User: How can a nanobody grip a helix where charged side chains sit beside greasy ones? The target is a DUF3343 domain-containing protein from Bacillota.

Target sequence: MRMQKQLIMVGSITYALKGRDILRSMGFTAYVERTPSHLDRVGCGYSIYVKDNIQRADAILAENGIPIQGILNDGDAI

Starting nanobody: QVQLVESGGGLVQAGGSLRLSCAASGASFSLVARTWFRQAPGKEREFVAAVNFRYDLTTYLPSVKGRFTISRDNAKNTVYLQMSSLKPEDTAVYYCGGYENGGDDNDPPDWYWGQGTQVTVSS

Computed backbone of the complex, before any changes:
Amino acid sequence: MRMQKQLIMVGSITYALKGRDILRSMGFTAYVERTPSHLDRVGCGYSIYVKDNIQRADAILAENGIPIQGILNDGDAI
Amino acid sequence: QVQLVESGGGLVQAGGSLRLSCAASGASFSLVARTWFRQAPGKEREFVAAVNFRYDLTTYLPSVKGRFTISRDNAKNTVYLQMSSLKPEDTAVYYCGGYENGGDDNDPPDWYWGQGTQVTVSS
């Protein structure tokens, strides 16, 4: 069974940790990960993995001043 | 070890107000946030409001924004949920939760829960 990974790219570790904690406080399952190298156009970014409701999570982060570089599916056909 | 105790629930008419309290004891200084959830019979637990202590941020479920206010009294280790303009759909058991991150910042969080307090809003 293949798990589709959905990531919110944020760049800095500081923003990634803040965003994760905001989402966790709201009951999301969220973790910080390094942005996979094939998806990281800048080459040194961090992402927030969110198990479910990624569009809601994205909106929450934007409302709380987390700079979002994009949303990625690790399992997308490239 | 953190213990959370809710109080202030009860029966209230629609349009009324209640203030819920969530008192913490034990090593509560390690909590990242204090969060209110609610659960109505036959429904999944629903986020209501949170205060994040690390970043001094408050968040709300959209349907309660403007009606509910989360606040804290750090001297008493207590978080409050002031509920106004109550509606029958606000009827639920309200739970206070708090979490701490694990030993590694990216470990699963450890959640602590209170016993719950019933809020019933009659027509």
């Amino acid at each position: 069974m293949r798990m589709q990974k959905q990531l919110i790219m944020v760049g800095s570790i500081t923003y990634a940790l803040k965003g994760r904690d905001i989402l966790r406080s709201m009951g999301f399952t969220a973790y910080v990960e390094r942005t996979p190298s094939h998806l990281d156009r800048v080459g040194c970014g961090y992402s927030i993995y969110v198990k479910d409701n990624i569009q809601r999570a994205d909106a929450i982060l934007a409302e709380n001043g987390i700079p979002i570089q994009g949303i990625l599916n690790d399992g997308d056909a490239i | 070890q953190v213990q959370l105790v809710e109080s202030g629930g009860g029966l209230v008419q629609a349009g009324g107000s209640l203030r819920l309290s969530c008192a913490a004891s034990g090593a509560s200084f390690s909590l990242v946030a204090r969060t209110w959830f609610r659960q109505a019979p036959g429904k999944e637990r629903e986020f209501v409001a949170a205060v994040n202590f690390r970043y001094d941020l408050t968040t709300y479920l959209p349907s309660v924004k403007g009606r509910f206010t989360i606040s804290r009294d750090n001297a008493k280790n207590t978080v409050y949920l002031q509920m106004s303009s109550l509606k029958p759909e606000d009827t639920a058991v309200y739970y206070c939760g708090g979490y701490e991150n694990g030993g590694d910042d990216n470990d699963p969080p450890d959640w602590y829960w209170g016993q719950g307090t019933q809020v019933t809003v009659s027509s």

Model: It needs polar partners for the charges and close packing for the rest. The target presents K18, R20, D21 and R24 beside I22, S25 and M26. Numbering is sequential along each chain, not by an antibody scheme. Every structure, gain, loss and tie here is a computational estimate, not a measurement.

User: After A50E+N52Q in the binder's CDR2, is attachment predicted to improve?

Model: No, it is predicted to be far poorer. Binder A50 packs against target S25, while N52 grazes D21, I22 and S25. The variant has no reliable pose, so crowding is plausible, but neither substitution can be singled out here.

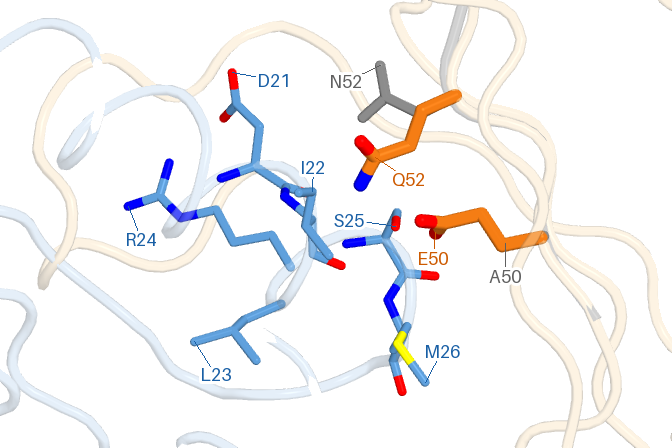
A50E+N52Q laid onto the earlier pose near target residues D21 to M26, with old side chains gray, new ones orange and target residues blue. Each close-up shows one of several predicted models, with close polar atoms joined by dashes; the text counts only contacts that most of the models share.

User: Would R54Y+G103P give a stronger or weaker predicted binder?

Model: Stronger, and this becomes the current lead. CDR2 position 54 gives up its salt bridge to target D21, and neither Y54 nor P103 in CDR3 makes steady contact. Elsewhere, binder Y99 gains a hydrogen bond to D21, and D105 a salt bridge to target R20. Proline may stiffen the loop, but the credit cannot be divided.

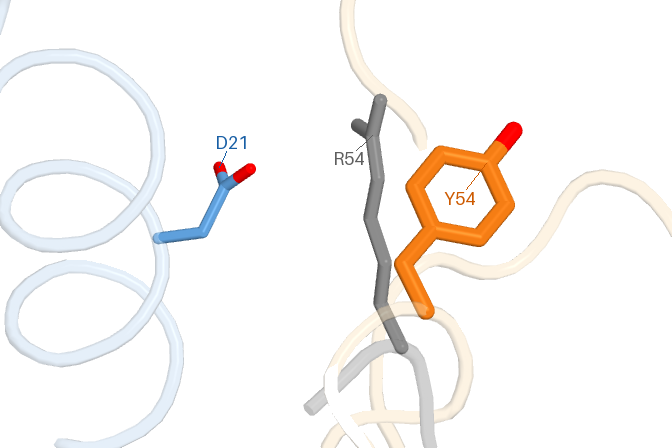
R54Y with target D21.

User: Is V32Y+T35S in CDR1 modelled as better, worse or the same?

Model: About the same, so it is not kept. Y32 packs on target D21 as valine does and adds a hydrogen bond, while S35 preserves threonine's bond to the S25 backbone. Binder Y99 loses its bonds to D21, perhaps cancelling the gain.

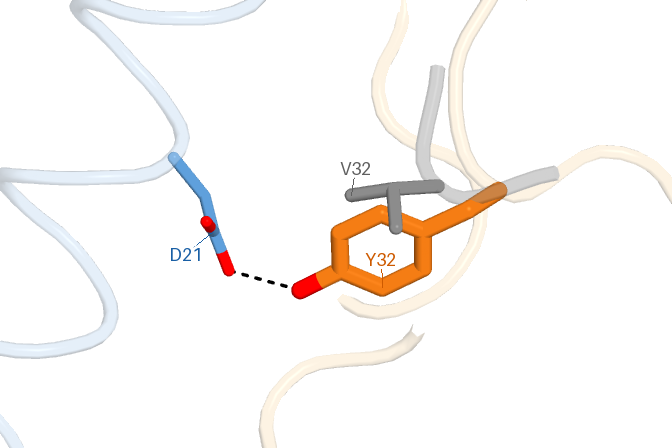
V32Y with target D21.

User: Is Y99K in CDR3 expected to outperform the current lead?

Model: No, it is expected to fall far short. Tyrosine hydrogen-bonds to target D21 and packs on R24 and S25. Lysine keeps only the R24 contact, probably putting like charges together, and binder N101 loses its bonds to D21 and R24.

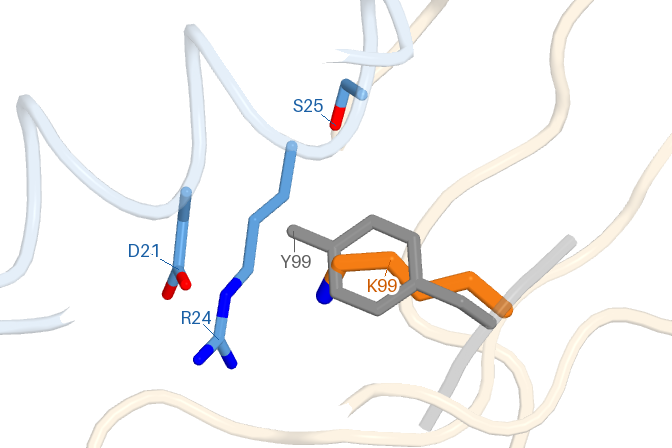
Y99K with target D21, R24 and S25.

User: Does the binder attach better in the predictions after N101Q?

Model: No, less well. This CDR3 asparagine hydrogen-bonds to both target D21 and R24, whereas glutamine holds only R24. The extra methylene seems to put the amide out of position for bridging them.

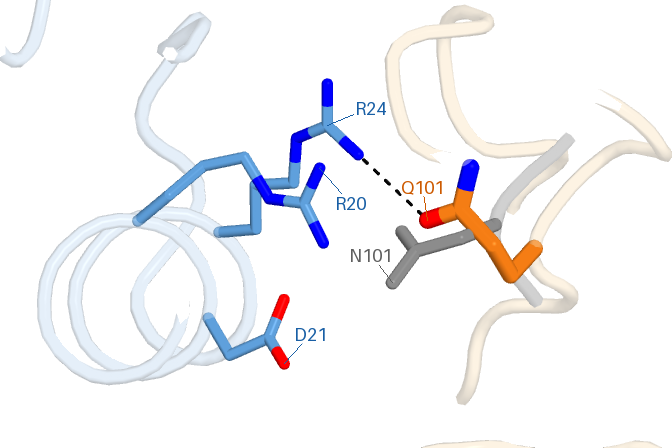
N101Q with target R20, D21 and R24.

User: Would you expect stronger or weaker binding with Y99V?

Model: Weaker, by prediction. Valine has no steady target contact, giving up tyrosine's bonds to D21 and its packing on R24 and S25. It is probably too short to reach the helix.

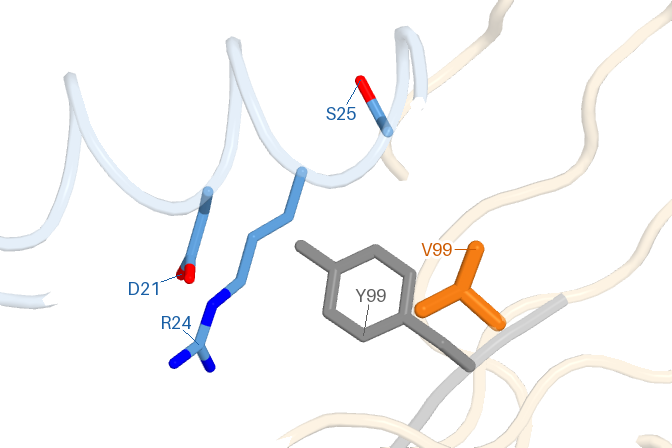
Y99V with target D21, R24 and S25.

User: How does W111I in CDR3 compare with the current lead?

Model: Its predicted binding is worse. Tryptophan only brushes target R24 and S25, and isoleucine makes no steady contact, which explains little. Binder Y99 also loses its bond to the D21 backbone, so the large ring may support neighboring residues.

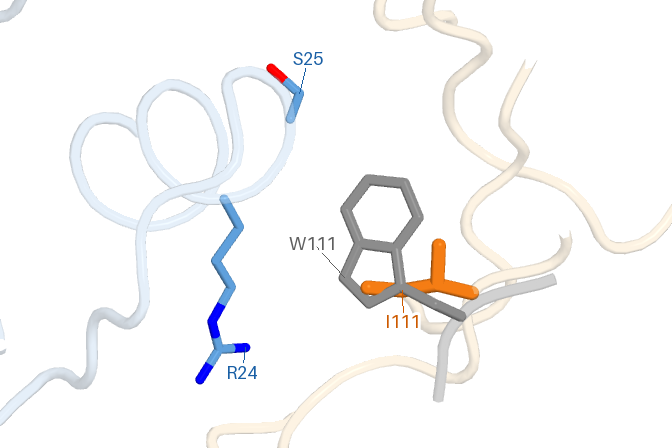
W111I with target R24 and S25.

User: Is it fair to say Y99M+D104G beats the current lead?

Model: No, predicted binding is on par, and the lead stays. Methionine loses tyrosine's hydrogen bonds but still packs on target R24 and S25. CDR3 position 104 has no steady contact either way. Long, uncharged methionine may be an adequate replacement, though D104G could mask a cost.

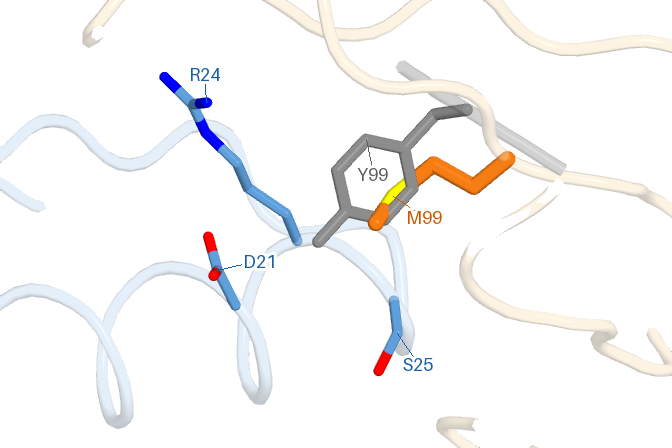
Y99M with target D21, R24 and S25.

User: After Y99R+D107Y, is the modelled attachment any better?

Model: No, it is modelled as much poorer. Arginine packs on target R24 and hydrogen-bonds to S25, but tyrosine's bonds to D21 disappear. CDR3 position 107 only skims the target before and after. As with lysine, repulsion from R24 is plausible, although D107Y may contribute.

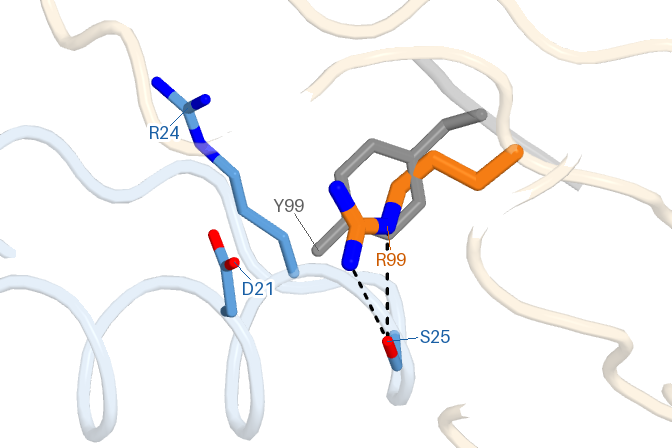
Y99R with target D21, R24 and S25.

User: Does A50E alone make a stronger or weaker binder?

Model: Far weaker in the prediction, again with no dependable pose. Alanine's methyl sits against target S25, where a larger, charged glutamate probably cannot fit. This could account for the earlier A50E+N52Q result, leaving N52Q's own effect unknown.

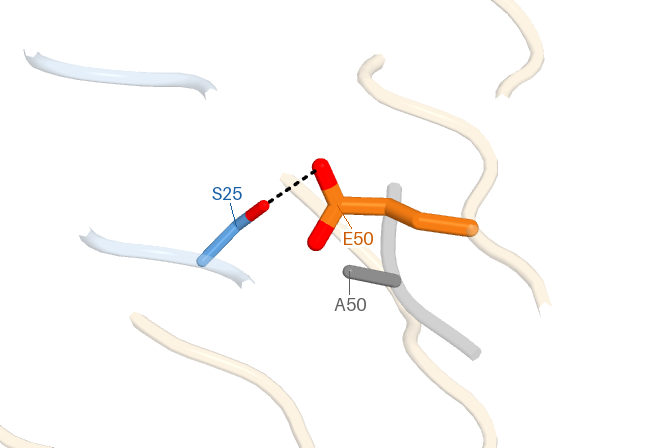
A50E with target S25.

User: Is P108V in CDR3 better, worse or the same?

Model: Predicted binding is about the same, so proline stays. Both side chains only graze target Y31, which suggests this position contributes little directly.

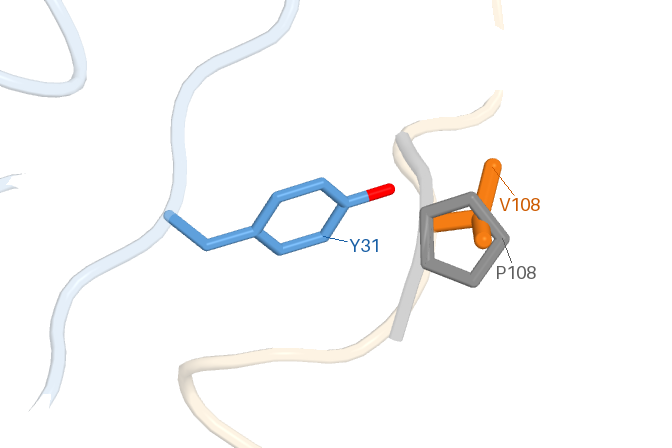
P108V with target Y31.

User: Is N52L in CDR2 predicted to outperform the current lead?

Model: Yes, and it becomes the new lead. Asparagine makes only glancing contact with target D21, whereas leucine packs on D21, I22 and S25. A similarly sized nonpolar side chain seems to fit this stretch of helix better. Binder Y55 also gains packing and a hydrogen bond with D21, while Y99 loses one of its bonds there.

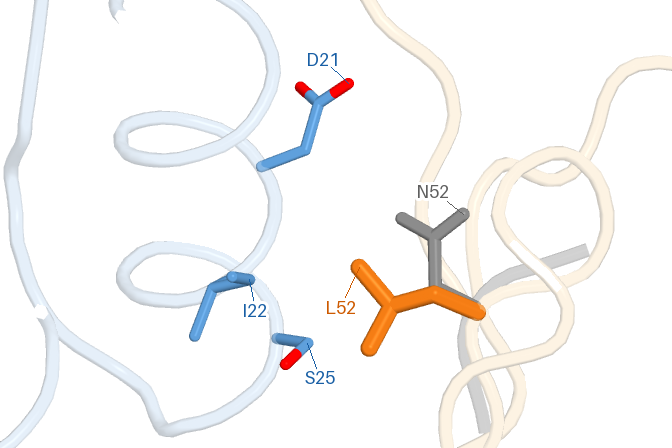
N52L with target D21, I22 and S25.

User: Does Y99F improve the predicted attachment?

Model: No, it is about as before, and tyrosine is retained. Phenylalanine loses the bond to the target's D21 backbone but still packs on R24 and S25. That packing appears to matter more than the hydroxyl.

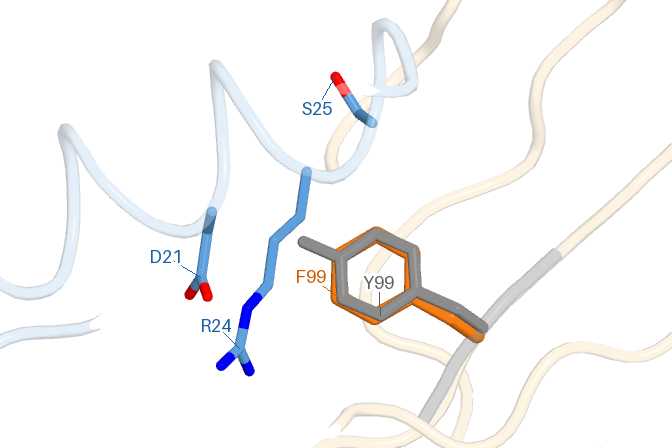
Y99F with target D21, R24 and S25.

User: Would V32P+L57T bind more strongly or more weakly?

Model: More weakly, as modelled. CDR1 position 32 goes from packing on target D21 to barely reaching it. In CDR2, leucine's packing on I22 gives way to threonine's faint contacts with K18 and N64. Binder Y55 also leaves D21. Either substitution could be responsible.

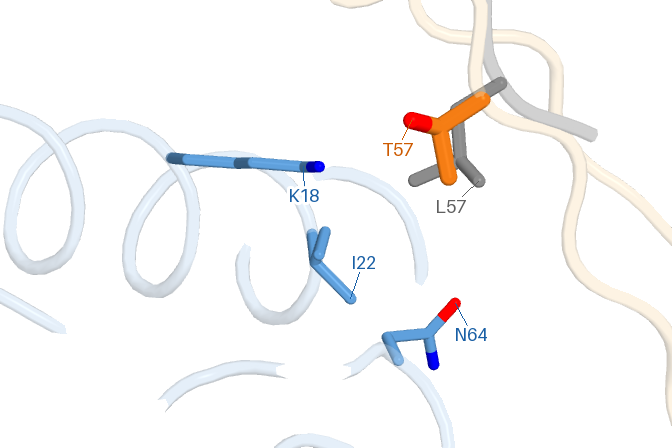
L57T with target K18, I22 and N64.

User: Where does L52S stand against the current lead?

Model: It is predicted to bind worse. Serine loses all of leucine's packing on target D21, I22 and S25, and binder Y99 regaining a bond to D21 does not compensate. This supports a need for nonpolar bulk here.

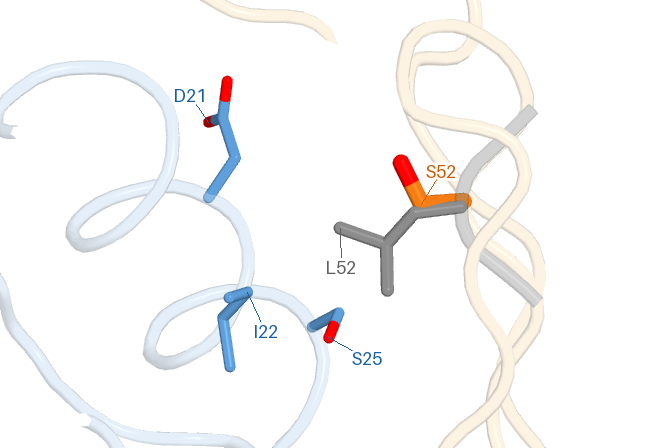
L52S with target D21, I22 and S25.

User: Does V32P+T59A outperform the current lead?

Model: No, it underperforms in the prediction. Proline loses valine's packing on target D21, while CDR2 position 59 merely trades a light touch on N64 for one on M26. Binder Y55 again leaves D21. The shared V32P is the natural suspect, but it is never tried alone.

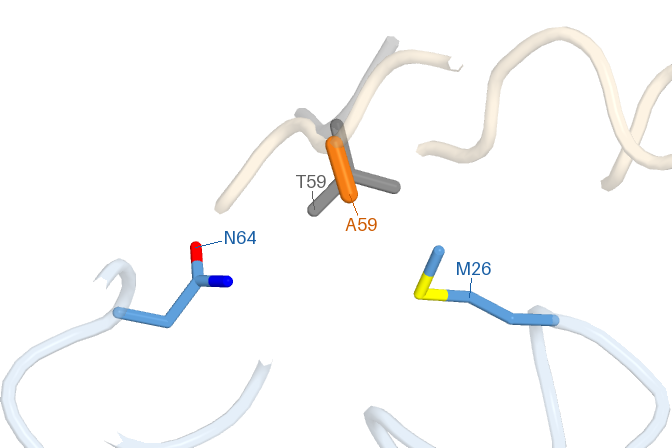
T59A with target M26 and N64.

User: Which design is best overall?

Model: The one carrying N52L+R54Y+G103P. It is predicted to bind far better than the start, with moderate confidence in its interface.

Final sequence: QVQLVESGGGLVQAGGSLRLSCAASGASFSLVARTWFRQAPGKEREFVAAVLFYYDLTTYLPSVKGRFTISRDNAKNTVYLQMSSLKPEDTAVYYCGGYENGPDDNDPPDWYWGQGTQVTVSS

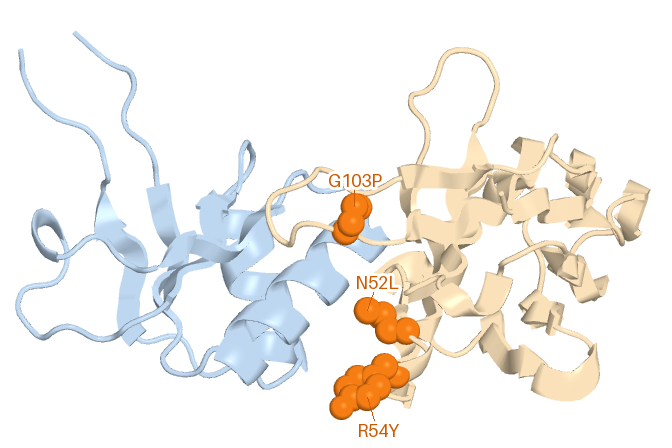
The final complex, with the target pale blue, the binder pale orange and side chains that differ from the start as orange spheres.

User: What does this target want from a binder?

Model: The predictions favor uncharged side chains fitted closely around the target's helix. Binder position 52 does best with leucine against D21, I22 and S25. Position 99 needs a large neutral side chain over R24 and S25: tyrosine, phenylalanine or possibly methionine. Position 101 favors asparagine bridging D21 and R24, and alanine at 50 and tryptophan at 111 are worth keeping. Y54 and P103 are supported only as a pair.

Around this core, binder V32 and Y55 meet target D21, L57 covers I22, T35 bonds to the S25 backbone, and framework F37 and F47 pack on M26, though none is tested alone.

The predictions argue against glutamate at 50, serine at 52, a short or positively charged side chain at 99, glutamine at 101, isoleucine at 111 and, less certainly, proline at 32.